# Nanobody design against Ail/OmpX

The target is an Ail/OmpX family protein from Enterobacterales, a β-barrel of the bacterial outer membrane. The site lies where several of its strands run out into loops, and it mixes hydrophobic side chains with polar groups. All structures and outcomes below come from a computational model and have not been checked by experiment.

Target sequence: MKSSIKVATLFMLAGMSGMAAANDTKSTVSLGYAFSNYKGNLSGNSPGANIKYNWEDLNSKWGVIGSVTRTSSDLKINNSDLKGSISHLSVLAGPSYAVSDMVSLYGLVGISHDRIKFPSEIGGADSVNSFAYGAGVRVTPISNWSVDLSYENMRNNRSEKTSEPLKIGTWAIGVGYSF

Starting nanobody (VHH): QVQLVESGGGLVQAGGSLRLSCAASGNTGRYSVWGWYRQTPGSQRELVATILVRIGRPAGNTNYVDSVKGRFTISGDNAKNTVYLQMSSLKPEDTAVYYCNLGRVTTPGGPNYDYWGQGTQVTVSS

Predicted starting complex, target first:
């Protein structure tokens, strides 16, 4: 069975073949808009994009979904024209379940990598890796086409901190195609 | 809401030293850029020095106007929400009102947090 290999990449690309019984599987690729909200001491918003891949066993209604999200924006330094940048990258995966012919639900866990980069006049950069989790829904109102909506959270609880944790919530909405 | 309180100004002879302090009350954010500015009557405020403060990390990147490089040192105490300006080898031309400024670092959708102190007089006699 060639379905048991490197988790995120293989499951997102291959679509399992020859697993249990016949070829009763469905793959869905989704592309969407993402919008991250920063809370705590970095208040603000970042737009971006999301890609998801879902593999589903039609007999059992269970599947596996992978999700990659990237958002970024400028940082504003008050009292100046100088700008830095901030980026958010998440890689999540988890189970999906078709609750009906039209609707599937899924849960997601994984990691995020967040990088802040200050203007060269100020200098400096900081990055953090954190646990991320989320959930979402996919609705297929007409054959082969779906609408995807998800929300993910990241929270960094560094023990050395004397400040509020970094918290990021990210919405993603997109369109998927099944094959 | 943040309030800034400067202290440490006064009268000093040329060649002397002073240490200015700026303490913030309230939440200054995970990242903040602090600055010291100075102003003489009839002139616009001049930037003197800046420092990036990162909570939970060493205070880092500093910048100075050329006229004070090598004489002034800006530093921060992350735990006390306080930034200092150590002024050495003072000259009469350093005479001014010195202001502390704090800008929080935000994304474009975030609030604009730009705070100023009331200023402290520094007078350098010849």
């Amino acid at each position: 069975m060639k379905s048991s290999i490197k988790v995120a990449t293989l499951f997102m690309l291959a679509g399992m073949s020859g697993m249990a019984a016949a070829n009763d599987t469905k793959s869905t690729v989704s592309l969407g808009y993402a919008f991250s909200n920063y809370k705590g001491n970095l208040s603000g918003n970042s737009p971006g994009a999301n890609i998801k891949y879902n593999w589903e066993d039609l007999n059992s209604k269970w599947g596996v979904i992978g999700s990659v999200t990237r958002t970024s924006s400028d940082l504003k330094i008050n009292n100046s024209d100088l700008k830095g940048s901030i980026s958010h990258l998440s890689v999540l995966a988890g189970p999906s379940y078709a609750v009906s012919d039209m609707v599937s639900l899924y849960g997601l866990v994984g990691i995020s990598h967040d990088r802040i980069k200050f203007p060269s006049e100020i200098g400096g950069a900081d990055s953090v890796n954190s646990f991320a989790y989320g959930a979402g829904v996919r609705v297929t109102p007409i054959s082969n086409w779906s609408v995807d909506l998800s929300y993910e959270n990241m929270r960094n609880n560094r023990s050395e901190k004397t400040s509020e944790p970094l918290k990021i919530g990210t919405w993603a909405i997109g369109v998927g195609y099944s094959f | 809401q943040v309030q800034l309180v400067e202290s440490g100004g006064g009268l000093v002879q040329a060649g002397g030293s002073l240490r200015l302090s700026c303490a913030a009350s309230g939440n200054t954010g995970r990242y903040s850029v602090w600055g010291w500015y100075r102003q003489t009557p009839g002139s616009q405020r001049e930037l003197v020095a800046t420092i990036l403060v990162r909570i939970g990390r060493p205070a880092g990147n500093t910048n100075y106007v050329d006229s004070v490089k090598g004489r002034f040192t800006i530093s921060g105490d992350n735990a006390k929400n306080t930034v200092y300006l150590q002024m050495s080898s003072l000259k009469p031309e350093d005479t001014a009102v010195y202001y502390c400024n704090l800008g929080r670092v935000t994304t474009p959708g975030g609030p604009n947090y730009d705070y100023w102190g009331q200023g402290t007089q520094v007078t350098v006699s010849s």

Residues are numbered sequentially along each chain, with no antibody numbering scheme. Each step mutated the reference, meaning the best nanobody so far, and was compared with it.

## 1. G109F

G109F in CDR3 lowered predicted affinity. The glycine had only grazed target G44 and N45, and the mutant could not be placed reliably. A large ring may not fit there, or the loop may need glycine's flexibility.

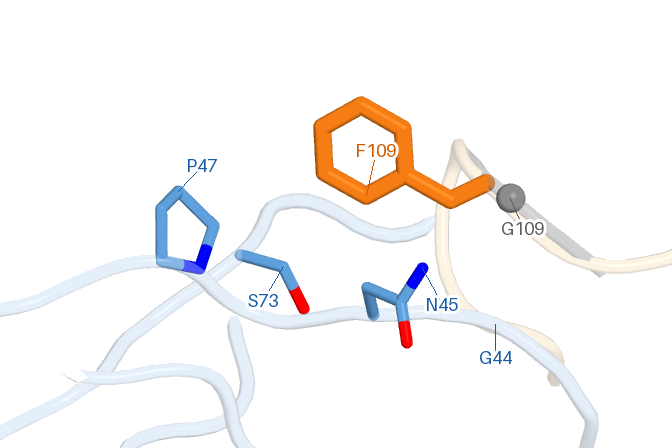
G109F near target G44, N45, P47 and S73, with the old side chain gray, the new one orange and target residues blue. Throughout, dashed lines are the polar contacts of just the one model drawn; the text goes by what most predictions agree on, which may be fewer bonds.

## 2. V33L, P108Y

With V33L in CDR1 and P108Y in CDR3, the modelled interaction became much stronger. Valine had touched target I77; leucine also reached I122 and N79, and its backbone hydrogen-bonded to N79. Position 108 traded packing against target D74 for a backbone hydrogen bond to it, which proline, lacking an amide hydrogen, cannot donate. Either change could have contributed, and both entered the reference.

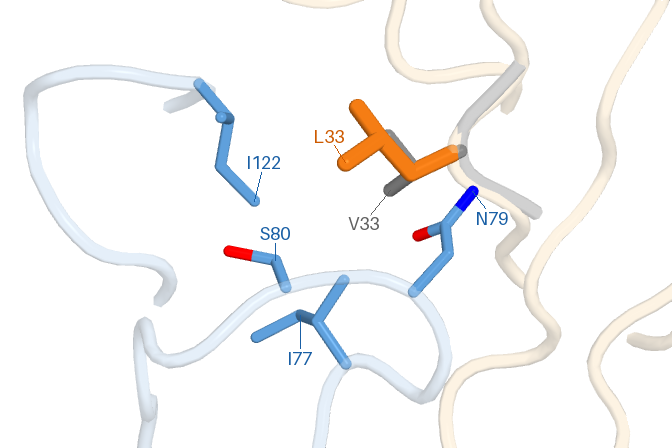
V33L with target I77, N79, S80 and I122.

## 3. R54H, L102D

Predicted binding was greatly reduced by R54H in CDR2 with L102D in CDR3. R54 had lain at the edge of target F118 and A125, and L102 beside target N79. The mutant had no dependable pose, and such faint contacts do not explain the loss.

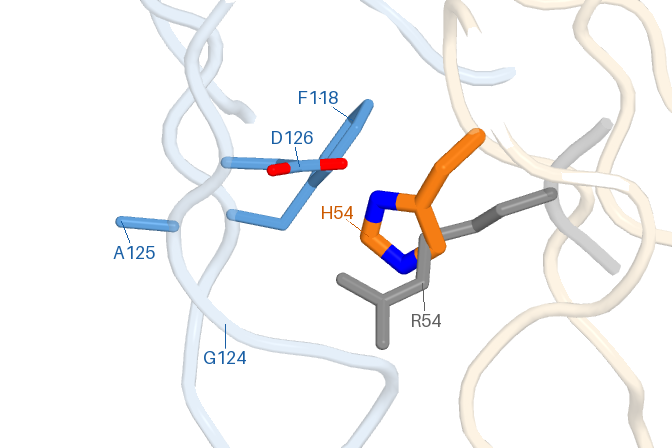
R54H with target F118, G124, A125 and D126.

## 4. I55F, R104I, Y113A

Combining I55F in CDR2 with R104I and Y113A in CDR3 raised predicted affinity. Isoleucine had contacted target R158 and T162, whereas phenylalanine rested on S163. Position 104 kept a hydrogen bond from its backbone to target N78, and position 113 remained peripheral. Binder T106 gained a hydrogen bond to N78, and binder Y108 bonded to target N45, so CDR3 may have settled more favorably. The three mutations were carried forward together, their individual effects unknown.

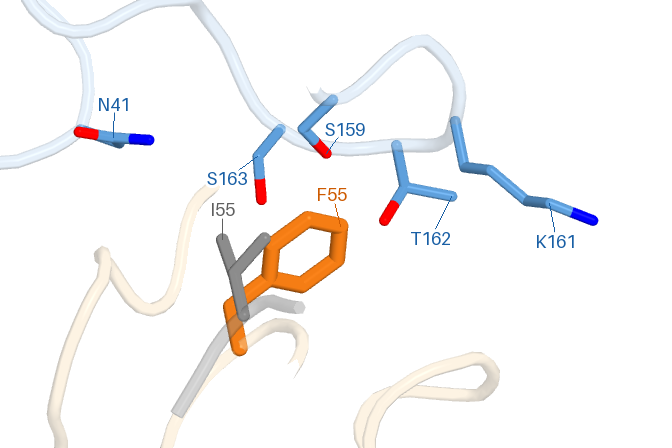
I55F with target N41, S159, K161, T162 and S163.

## 5. R54Y, T106Y, N112Q

Computed binding fell sharply for R54Y in CDR2 with T106Y and N112Q in CDR3. R54 had hydrogen-bonded to the backbone of target A125, and T106 to target K76 and N78, while N112 made little contact. No reliable pose emerged. A tyrosine may be too bulky for the threonine's place, but the cause was not isolated.

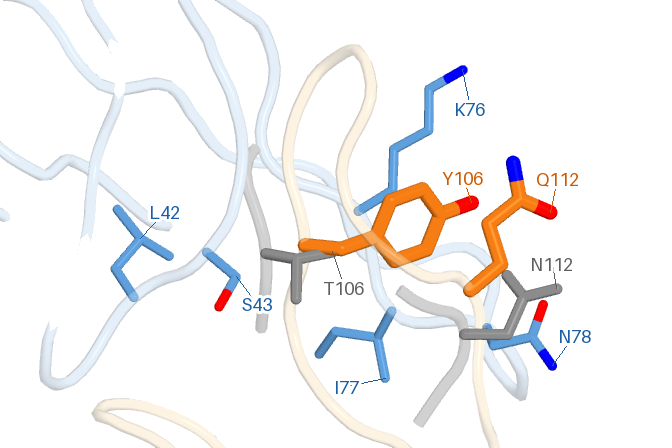
T106Y and N112Q with target L42, S43, K76, I77 and N78.

## 6. T107G

T107G in CDR3 strengthened the modelled interaction and gave a new reference. Threonine had pressed against target Y38, L42, G44, L75 and I86 and hydrogen-bonded to S43 and N45. Glycine retained only the backbone bond with S43, while binder R54 came to rest on target G124. The lost contacts do not explain a gain; perhaps the threonine was crowded, or glycine let the loop relax.

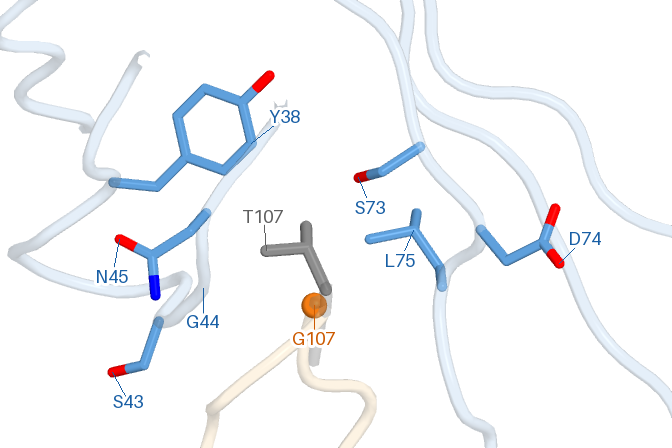
T107G with target Y38, S43, G44, N45, S73, D74 and L75.

## 7. G110A, N112G

G110A and N112G, both in CDR3, left predicted binding essentially unchanged, and the reference stayed. The new methyl group met target S43, while position 112 still only brushed target N78. Binder R54 lost its contacts with target G124 and A125 at no evident cost, suggesting that they mattered little.

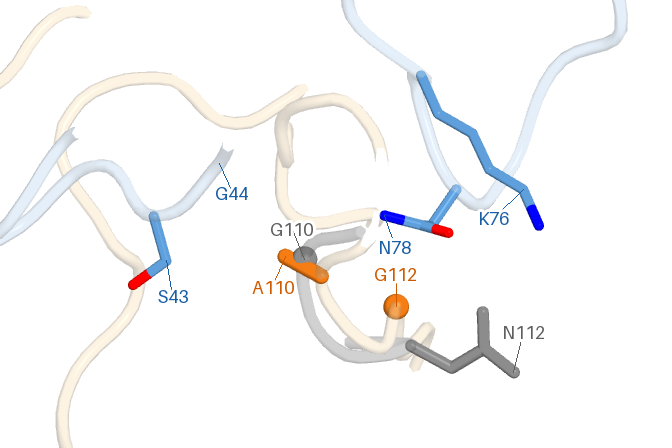
G110A and N112G with target S43, G44, K76 and N78.

## 8. R30Q, G107H, G110S

The predicted effect of R30Q in CDR1 with G107H and G110S in CDR3 was strongly negative. Glutamine gave up arginine's hold on target N41 and L166 for other neighbors, histidine pushed in among target Y38, S43, G44 and L75, and S110 stayed marginal. The pose shifted, breaking the salt bridge from binder R57 to target D126. Crowding at 107 would agree with step 6, though the change at 30 may also have hurt.

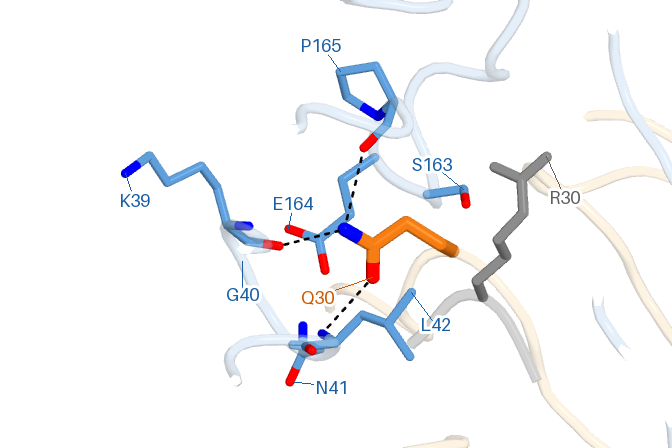
R30Q with target K39, G40, N41, L42, S163, E164 and P165.

## 9. G29Q, T106Y

G29Q in CDR1 paired with T106Y in CDR3 made the modelled interaction much weaker. Position 29 hardly engaged the target either way. Tyrosine kept the backbone bond with target K76 but replaced threonine's hydrogen bond to N78 with packing, and binder L33 let go of target N79. Together with step 5, this hints that a small polar residue suits 106.

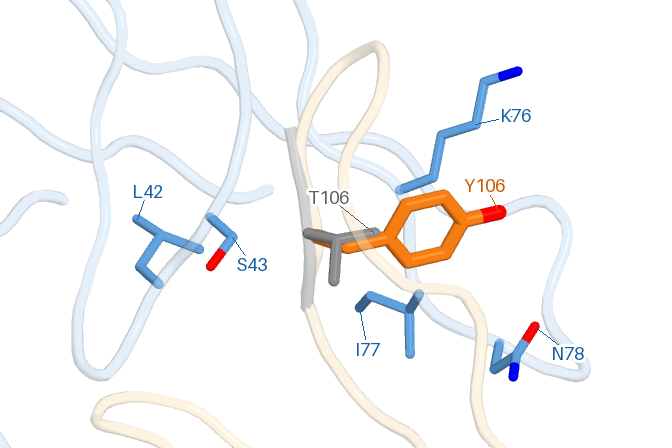
T106Y with target L42, S43, K76, I77 and N78.

## 10. Y31V, N112S

Predicted affinity was far lower with Y31V in CDR1 and N112S in CDR3. Tyrosine had covered target I116 and F118 and hydrogen-bonded to D126; valine reached only F118. Since 112 remained peripheral and had accepted glycine, losing the tyrosine is the likelier cause.

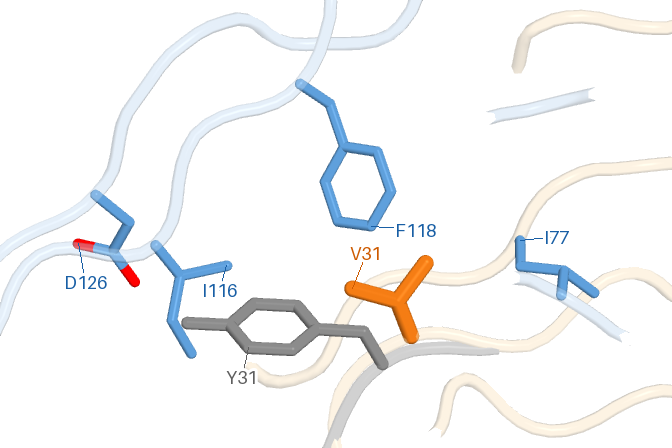
Y31V with target I77, I116, F118 and D126.

## 11. R30L, Y31D, L33F

The CDR1 mutations R30L, Y31D and L33F sent computed binding steeply down. L30 still lay against target N41 and L166 but lost the side-chain hydrogen bond to N41. F33 kept target I77 and exchanged packing on N79 for I122. D31 touched only target F118, placing a negative charge by a hydrophobic patch and near acidic D126. That looks unfavorable, although the other mutations may share the blame.

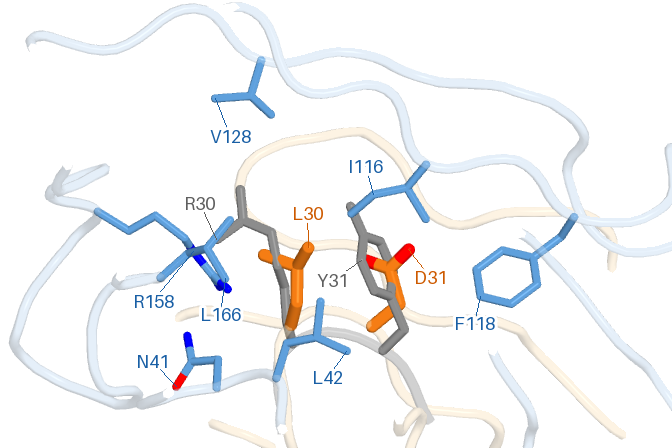
R30L and Y31D with target N41, L42, I116, F118, V128, R158 and L166.

## 12. R30K, L52I, R57G

R30K in CDR1 with L52I and R57G in CDR2 greatly weakened the modelled interaction. K30 retained just the backbone bond with target N41, and I52 held target I122 but not F118. Target D126 lost both its salt bridge with binder R57 and its hydrogen bond with binder Y31. These losses probably added up.

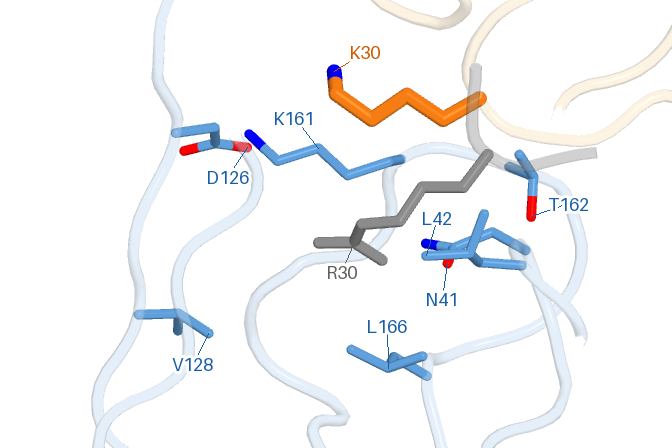
R30K with target N41, L42, D126, V128, K161, T162 and L166.

## 13. R30K, R57Y, A113L

For R30K in CDR1, R57Y in CDR2 and A113L in CDR3, the predicted effect was negative. Lysine again missed target L166 and the side-chain bond to N41, and L113 stayed at the rim. Y57 found no stable partner, but binder R54 took over the salt bridge to target D126, possibly softening the loss.

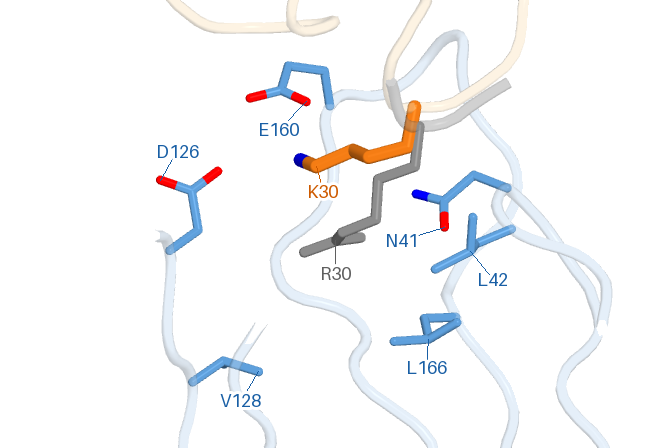
R30K with target N41, L42, D126, V128, E160 and L166.

## 14. L52V

L52V alone, in CDR2, reduced predicted binding. Leucine had spanned target F118 and I122, whereas valine touched only I122, and framework N63 lost its hydrogen bond to target E121. Isoleucine had also missed F118, so leucine's shape seems to suit this gap better than a β-branched side chain.

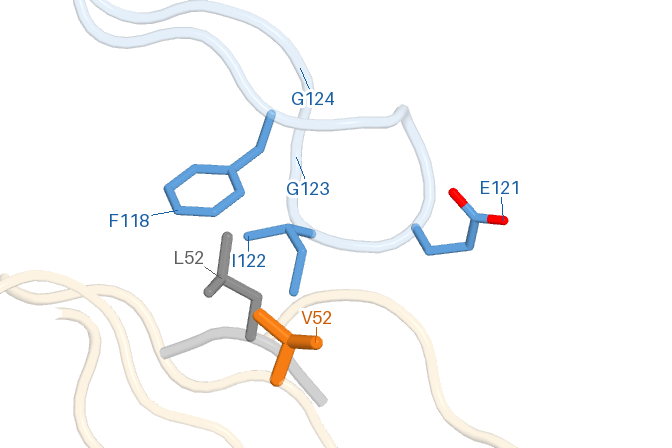
L52V with target F118, E121, I122, G123 and G124.

## 15. V105G

After V105G in CDR3, computed binding dropped a long way. Valine had nestled among target L75, I77 and F118, while glycine merely skimmed L42 and K76. Binder L33 and L52 also lost contact with target I77 and I122, respectively. The valine probably anchored a shared hydrophobic cluster.

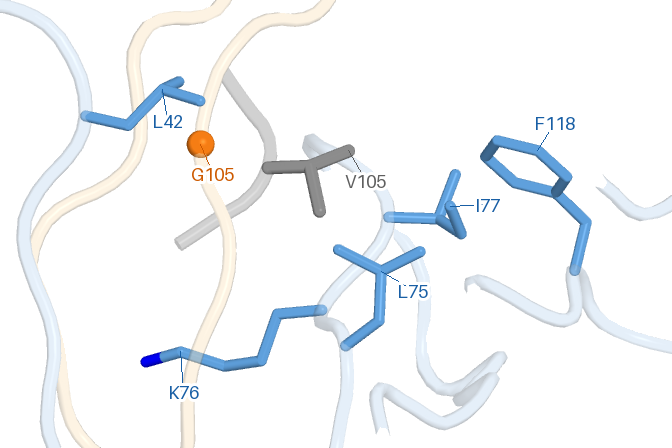
V105G with target L42, L75, K76, I77 and F118.

## 16. N27R, N112Y

N27R in CDR1 plus N112Y in CDR3 gave much lower predicted affinity. Asparagine 27 had hydrogen-bonded to target E164, which arginine scarcely reached despite its opposite charge. Y112 leaned on target N78, and framework N61 lost its backbone bond with target I122. Either larger side chain might have disturbed the fit.

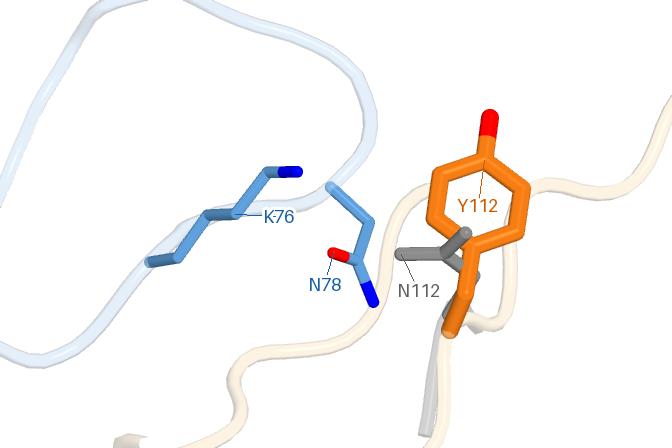
N112Y with target K76 and N78.

## 17. R57K, G110A

Predicted binding stayed about level with R57K in CDR2 and G110A in CDR3, so neither was kept. Lysine preserved the salt bridge to target D126, and alanine again met target S43. Positive charge at 57 appears to matter more than which residue supplies it.

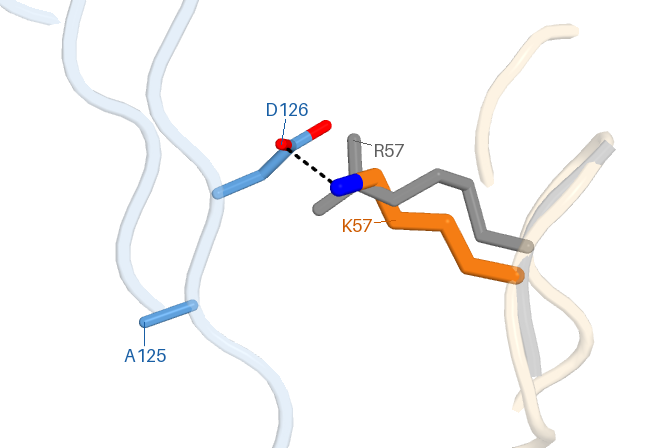
R57K with target A125 and D126.

## Final design

The best design was the reference from step 6, carrying V33L, I55F, R104I, T107G, P108Y and Y113A. Its predicted affinity was far higher than the starting nanobody's, and its interface was modelled with confidence.

Final sequence: QVQLVESGGGLVQAGGSLRLSCAASGNTGRYSLWGWYRQTPGSQRELVATILVRFGRPAGNTNYVDSVKGRFTISGDNAKNTVYLQMSSLKPEDTAVYYCNLGIVTGYGGPNADYWGQGTQVTVSS

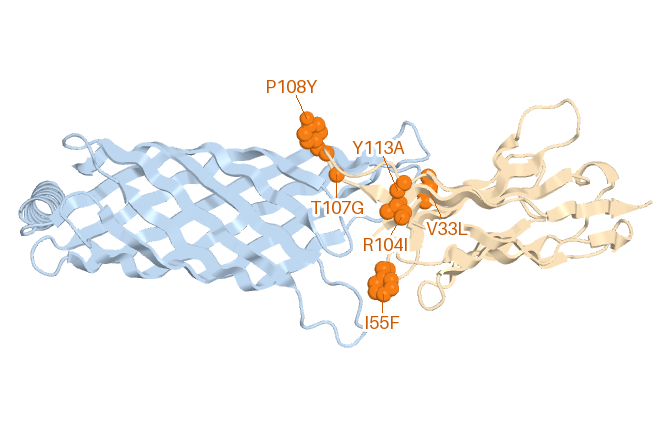
The final complex, with the target pale blue, the binder pale orange and side chains that differ from the start as orange spheres.

## What the target wants

The predictions favor hydrophobic cover for target L75, I77, I116, F118 and I122, supplied by binder Y31, L33, L52 and V105. Single mutations support valine at 105 and leucine at 52; the evidence for the others comes from combinations.

Around this core, the model favors polar partners: Y31 and an arginine or lysine at 57 for target D126, R30 for target N41, N27 for target E164 and T106 for target N78. CDR3 is best able to lie close, with glycine at 107 and 109 and backbone hydrogen bonds to target S43, N45 and K76. Binder positions 110 and 112 appear to tolerate small residues.

The predictions argue against shrinking the hydrophobic anchors, placing an acid at 31, leaving D126 without a positive partner, or adding bulk at 106, 107 or 109. Extra contacts alone did not ensure stronger predicted binding.